Target, a DUF488 domain-containing protein: MITTSYMANYRKFGNRTPVCIMRWKPKYFDGIYFSSLAPSSENLSSYKDGRISFGTFHDDMLKQLEVLNPREVLHQLEQLGSDIVLLCTCKDYEHCHRKIVADWLSKELNIEIKEL

Starting nanobody, numbered sequentially along its chain: QVQLQESGGGLVQAGGSLRLSCAASGRISDIDVMGWYRQAPGKERELVATILKGGRANYADSVRGRFTIARDNAKNTVYLQMNSLNPEDTAVYYCNAIWVDPEPGKLTKYWGQGTQVTVSS

Folding the sequences together gives this model.
């Protein structure tokens, strides 16, 4: 189904389709780049440069997600494979947009999404 | 624009094997995922298998261990080897290709016209 992880945890992906949700393309990545779930470049750079808090980053990410239909997003992801892992590079799940996306899908669709 | 042409369907007895082929032409360099779906009479179209450019494959639980998807990038062709077929595998099988546009919210899908697979008991 759908799980989350980070790039360096690749040994745990198994046969899951790796789906990267970042603005930039990581080197040596053999999976799918799915940028519609990535934060805008401005929001990401502002957060990484310390110009905004994680709270502001989170709220801005949610505003971005609000224009999407969560059931349609789930349908799109499921067309990429039967089992999906949503990825970014940050090891710290609690301060990563992948958690924001997972929580949004879980709440809107009443499904469970686990970090690997 | 991508065009997909399936072949290899037919009638086979239970326990038998078939190999489906899907030749891709056109703007194929952008294709991220190729795969197979199937639709049995009275049922919704369901995903069977996917394969990425790098060869990573994923399978539906119902076909795992019996079906193998493979990609020949030199021929722009995807194959589905179907072994140990049973009557529940009877369906129209559709080749599918997906381009995941880097622009947010855009997933472009291409379909073949389908090839019938019939498994008799």
């Amino acid at each position: 189904m759908i799980t989350t992880s980070y790039m360096a945890n690749y040994r745990k992906f198994g046969n899951r389709t790796p789906v990267c949700i970042m603005r930039w393309k990581p080197k040596y990545f053999d999976g799918i780049y799915f940028s519609s779930l990535a934060p805008s470049s401005e929001n990401l750079s502002s957060y990484k440069d310390g110009r905004i808090s994680f709270g502001t980053f989170h709220d801005d990410m949610l505003k971005q997600l609000e224009v999407l239909n969560p059931r349609e997003v789930l349908h799109q992801l499921e067309q990429l494979g039967s089992d999906i892992v949503l990825l970014c590079t940050c090891k710290d799940y609690e301060h990563c947009h992948r958690k924001i996306v997972a929580d949004w899908l879980s709440k809107e669709l009443n499904i469970e999404i686990k970090e690997l | 624009q991508v065009q997909l042409q399936e072949s290899g369907g037919g009638l086979v007895q239970a326990g038998g094997s078939l190999r489906l082929s899907c030749a891709a032409s056109g703007r194929i360099s952008d294709i991220d995922v190729m795969g197979w779906y199937r639709q049995a009479p009275g049922k919704e179209r369901e995903l069977v298998a996917t394969i990425l450019k790098g060869g990573r494959a994923n399978y539906a639980d119902s076909v795992r261990g019996r079906f193998t998807i493979a990609r020949d990038n030199a021929k722009n062709t995807v194959y589905l080897q179907m072994n140990s077929l049973n009557p529940e595998d009877t369906a129209v099988y559709y080749c599918n290709a997906i381009w995941v546009d880097p622009e947010p919210g855009k997933l472009t899908k291409y379909w073949g016209q389908g090839t019938q697979v019939t498994v008799s008991s």

All structures and shifts in binding described here were predicted by computation rather than measured.

## Mutant 1: P102→Y and P104→T

Changing two CDR3 prolines, P102→Y and P104→T, was predicted to be very harmful. The backbone of P102 had hydrogen-bonded to target S35, while P104 only grazed target S36. The mutant could not be placed reliably on the target, perhaps because the loop had lost rigidity. The starting design remained the current lead.

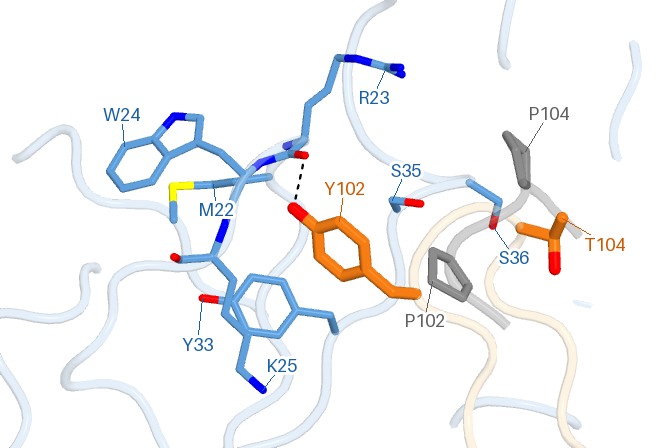
P102→Y and P104→T near target Y33, S35 and S36, with old side chains gray, new ones orange and target residues blue. Dashes in these pictures mark polar contacts in a single prediction; the text goes by what most predictions agree on, which may be fewer bonds.

## Mutant 2: Y59→L

With Y59→L in CDR2, the nanobody scored above the starting design and became the current lead. Both side chains merely brushed target S82, and binder N58 lost its contact with target G81, so the contacts did not explain the gain.

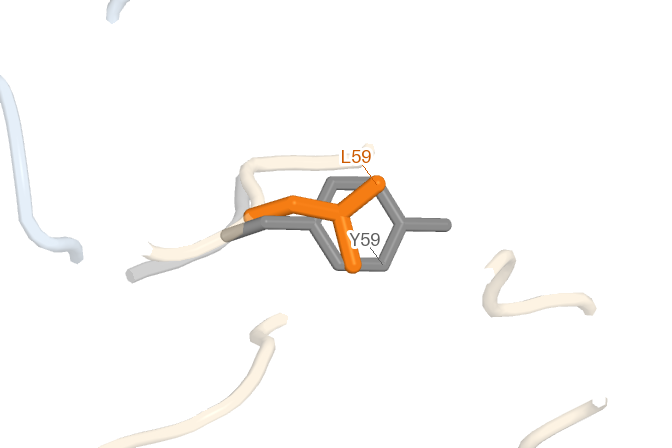
Y59→L, with no target residue near enough to draw.

## Mutant 3: L52→W and R56→M

The CDR2 pair L52→W and R56→M scored far below the current lead. L52 had rested against target T17, G31 and I32. R56 had formed a salt bridge with target D30, hydrogen-bonded to the G14 backbone and leaned on P18. No dependable complex emerged. Methionine cannot reproduce those polar links, and tryptophan may have been too bulky.

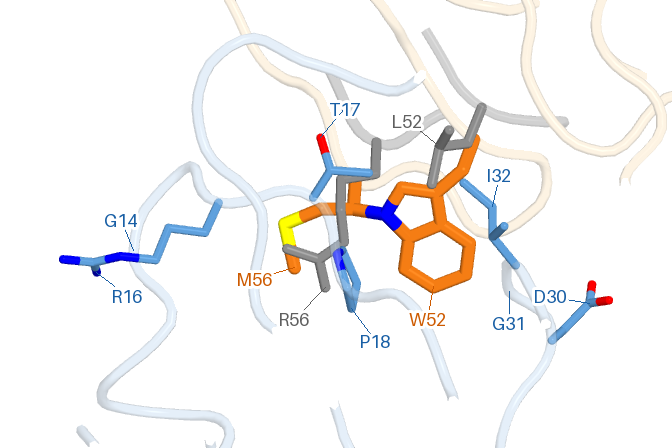
L52→W and R56→M beside target G14, T17, P18, D30 and I32.

## Mutant 4: N58→S

N58→S in CDR2 was predicted to be harmless but no improvement, and was not kept. Asparagine had hydrogen-bonded to the backbones of target N15 and S82, whereas the shorter serine only skimmed them. Those bonds apparently added little net benefit.

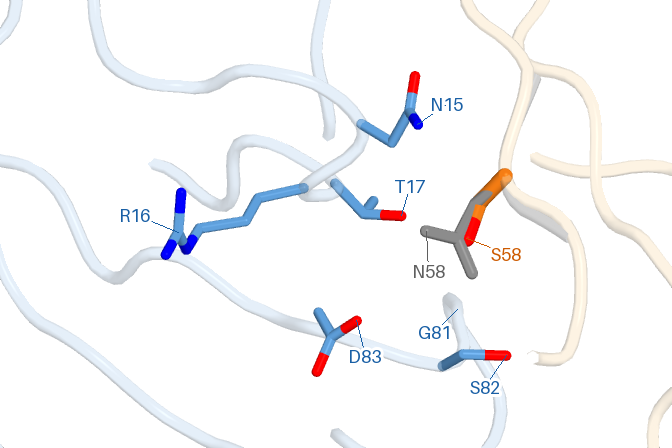
N58→S near target N15, T17 and S82.

## Mutant 5: G105→S

The CDR3 change G105→S was predicted to be helpful and joined Y59→L in the current lead. Glycine had scarcely reached the target. Serine lay against target F34 and S36 and hydrogen-bonded with S35 and S36, including their backbones. Its small hydroxyl side chain probably suited this polar patch. Elsewhere, binder D32 gained contact with target I32, while binder L52 and V100 lost target G31 and F34, respectively.

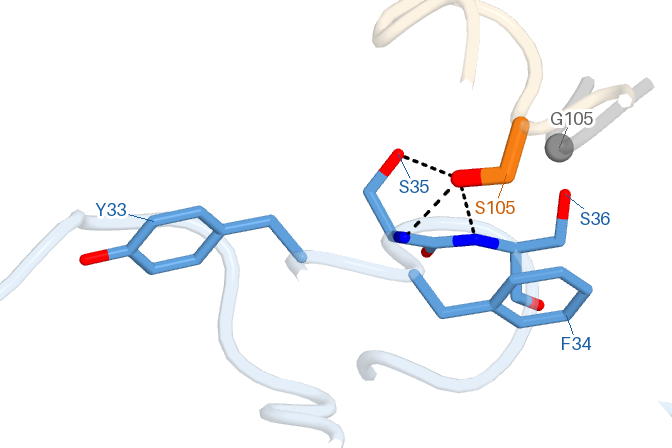
G105→S beside target F34, S35 and S36.

## Mutant 6: N58→S

Repeated in the new background, N58→S scored about level with the current lead and was again left out. Serine kept the hydrogen bond to the target N15 backbone but lost the one to S82, suggesting that the latter was dispensable.

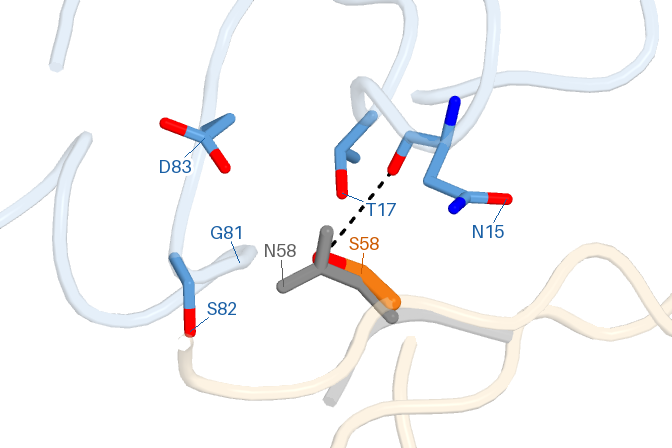
N58→S near target N15, G81 and S82.

## Mutant 7: D32→P and R56→G

Combining D32→P in CDR1 with R56→G was predicted to be severely harmful. Binder D32 had touched target I32 and R56 had paired with target D30, but the mutant had no trustworthy binding position. Glycine removed the charge and proline may have distorted CDR1; their effects could not be separated.

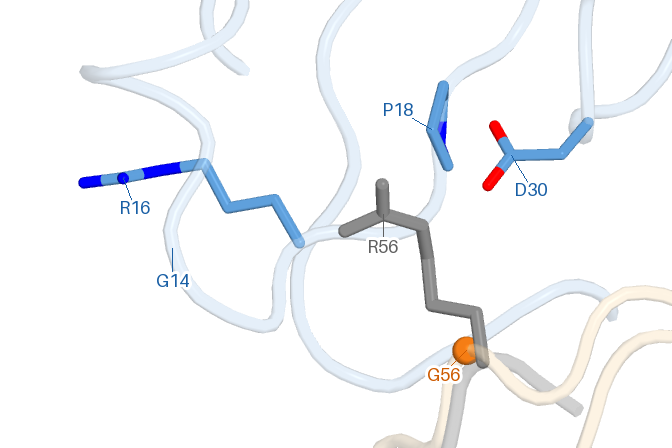
R56→G, laid onto the earlier design's pose, near target G14, P18 and D30.

## Mutant 8: I98→T

The CDR3 mutant I98→T scored below the current lead. Isoleucine had nestled against Q79 and L80 in a target helix, whereas threonine made no lasting contact. Binder D32 also lost target I32. A smaller, more polar side chain probably covered this helix less well.

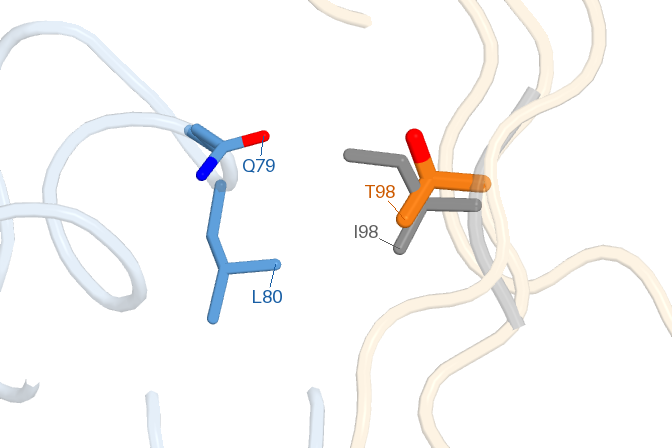
I98→T beside target Q79 and L80.

## Mutant 9: L107→F

L107→F in CDR3 scored roughly the same as the current lead and was not adopted. Leucine had contacted target Q76, Q79 and L80; phenylalanine kept Q76 and L80 but traded Q79 for F34. With gains and losses elsewhere too, the site seemed to accommodate a larger hydrophobic group without rewarding it.

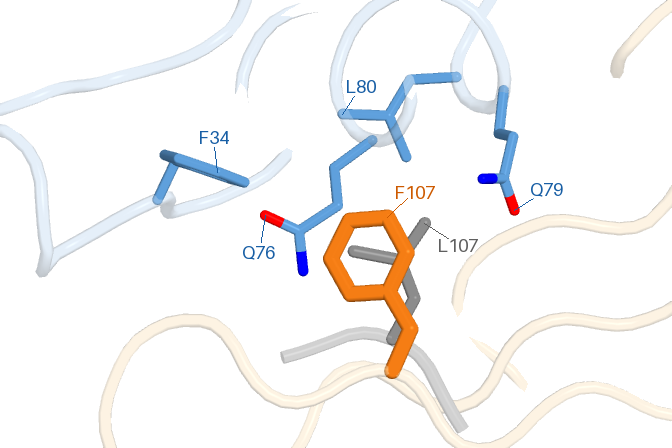
L107→F among target F34, Q76, Q79 and L80.

## Mutant 10: R56→A and K109→R

Together, R56→A and the CDR3 change K109→R were predicted to be very harmful. Alanine gave up the links to target G14, P18 and D30, while R109, like the lysine before it, hydrogen-bonded to target Q79. A new salt bridge from binder K53 to target D30 did not rescue the mutant. Losing R56 was the likelier cause, though neither change was tested alone.

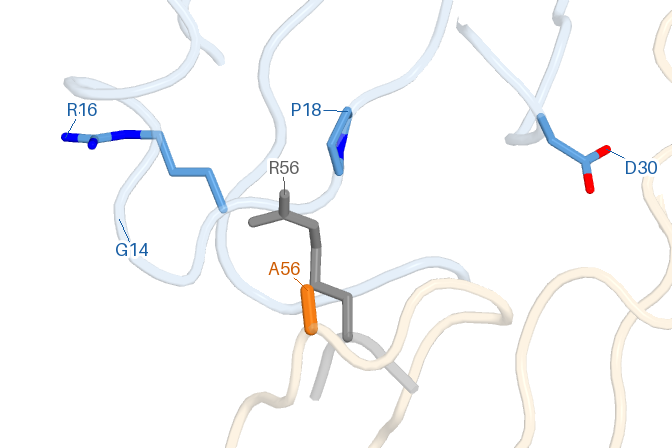
R56→A near target G14, P18 and D30.

## Mutant 11: D32→Y

On its own, D32→Y scored far below the current lead. Aspartate had sat against target I32, but with tyrosine no reliable complex was predicted. The ring may have been too large, or the aspartate may have supported the shape of CDR1.

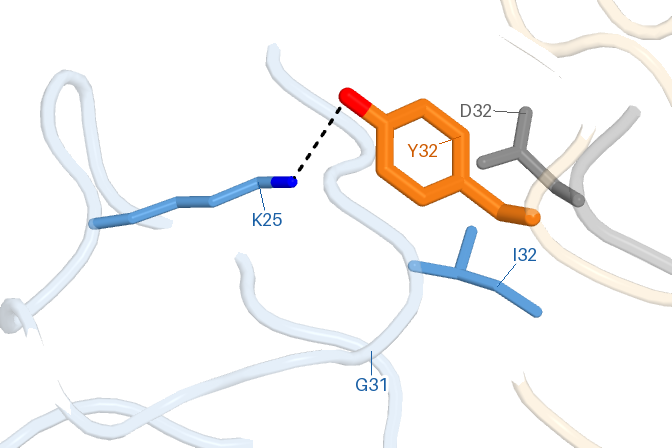
D32→Y beside target K25, G31 and I32.

## Mutant 12: I98→V and P104→V

The double change I98→V and P104→V was predicted to be harmful. V98 hardly reached target Q79 and L80, which isoleucine had covered, and position 104 stayed peripheral. Binder L107 also lost target L80. Alongside I98→T, this suggested that reach mattered at position 98, although P104→V could have contributed.

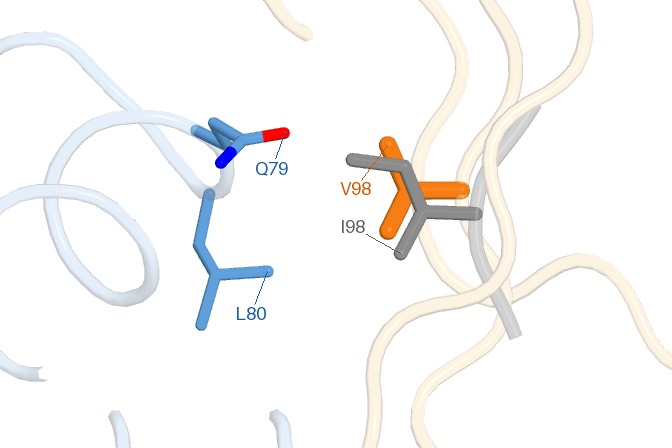
I98→V beside target Q79 and L80.

## Mutant 13: D32→W and I98→M

A mutant carrying D32→W and I98→M scored far below the current lead. D32 had met target I32, and I98 target Q79 and L80, but the new complex was too uncertain to interpret. The result echoed D32→Y, making the aromatic ring a plausible cause without clearing methionine.

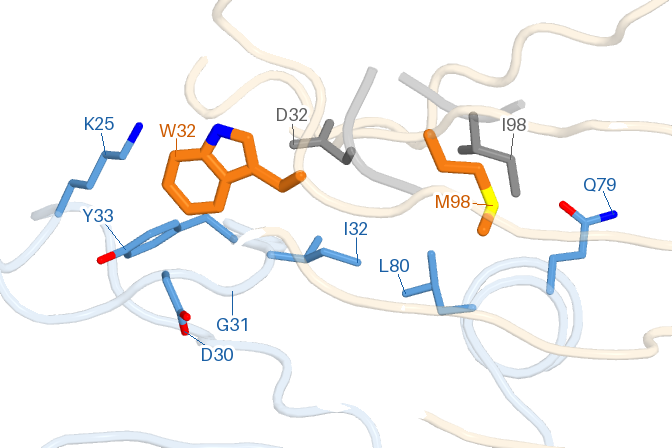
D32→W and I98→M with target I32, Q79 and L80.

## Mutant 14: L52→D

L52→D was predicted to be strongly harmful. Leucine had fitted against target T17 and I32, whereas aspartate only grazed T17 and P18. Binder N58 also lost its hydrogen bonds to the target backbone. A charged group was probably ill suited to this partly nonpolar surface near the target's acidic D30.

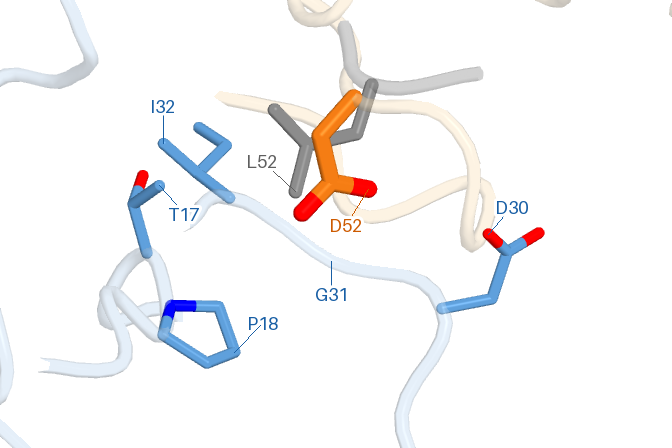
L52→D among target T17, P18, D30 and I32.

## Mutant 15: T50→V and P104→T

Pairing T50→V in CDR2 with P104→T was predicted to be helpful, and both entered the current lead. Valine, with a methyl in place of threonine's hydroxyl, kept contact with target G81 and added the hydrophobic L80. T104 only brushed target S35 and S36. Binder R56 and N58 gained contact with target N15, and N58 hydrogen-bonded to target T17, while binder S105 lost some contact with target S36. The contacts pointed toward V50, but no mutant isolated it.

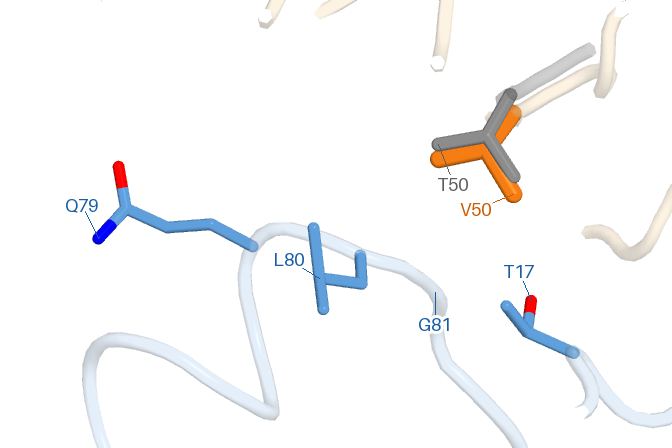
T50→V near target T17, L80 and G81.

## Mutant 16: L107→T

With L107→T, the design scored far below the current lead. Leucine had spanned target Q76 and Q79, but threonine reached only Q76, and the recently gained CDR2 contacts with target N15 and T17 disappeared. Since phenylalanine had been tolerated, position 107 appeared to need hydrophobic bulk.

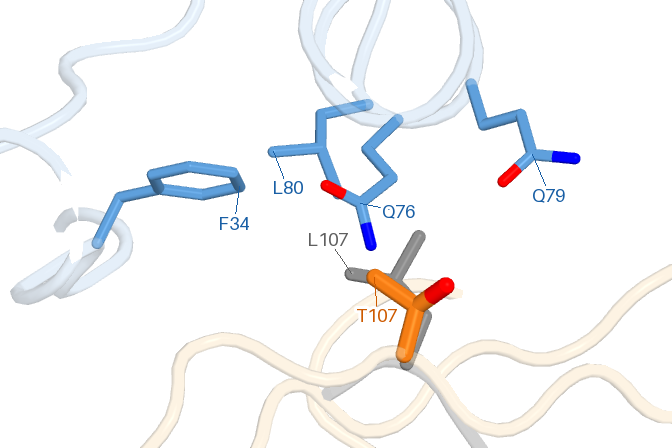
L107→T among target F34, Q76, Q79 and L80.

## Mutant 17: V33→W and I98→T

V33→W in CDR1, combined with I98→T, was predicted to be very harmful. V33 had touched target I32 and I98 target Q79; the mutant found no convincing placement. I98→T had already been harmful alone, and tryptophan may have added crowding.

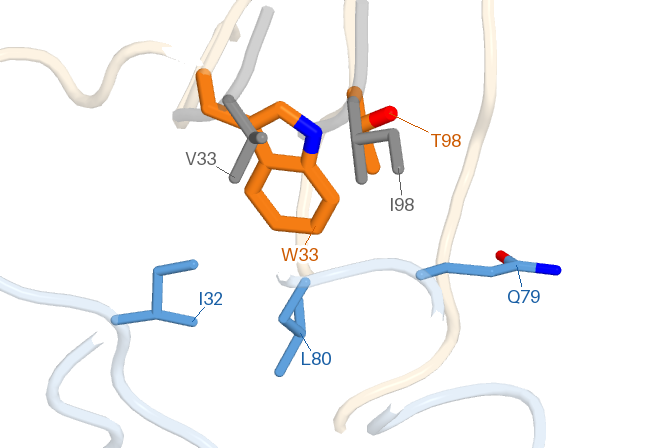
V33→W and I98→T with target I32, Q79 and L80.

## What the predictions favored

The best design carried T50→V, Y59→L, P104→T and G105→S. It scored far above the start, with a confidently predicted interface.

Final sequence: QVQLQESGGGLVQAGGSLRLSCAASGRISDIDVMGWYRQAPGKERELVAVILKGGRANLADSVRGRFTIARDNAKNTVYLQMNSLNPEDTAVYYCNAIWVDPETSKLTKYWGQGTQVTVSS

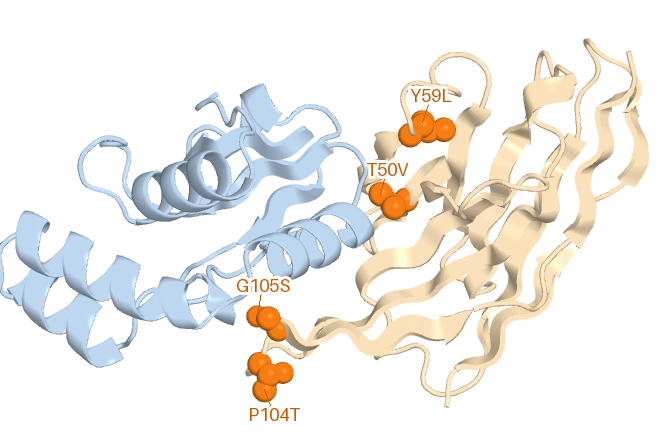
The final complex, with the target pale blue, the binder pale orange and the changed side chains as orange spheres.

The predictions favored hydrophobic side chains on two target surfaces. Binder V33, L52 and V100 covered the region around target T17 and I32. Binder V50, I98 and L107 lay along target Q76 to G81, with isoleucine preferred at 98 and either leucine or phenylalanine accepted at 107.

Polar links completed the modelled interface: arginine at binder position 56 facing target D30, and serine at 105 bonding to target S35 and S36. Binder R64 paired with target D83, though this went untested, and binder K109 bonded to target Q79. Position 58 accepted asparagine or serine, and leucine was favored at 59 for no evident reason.

The predictions argued against aromatic bulk at binder position 32, aspartate at 52, and threonine at 98 or 107. Replacing R56 or P102, or enlarging V33, also looked risky, although that evidence came only from double mutants.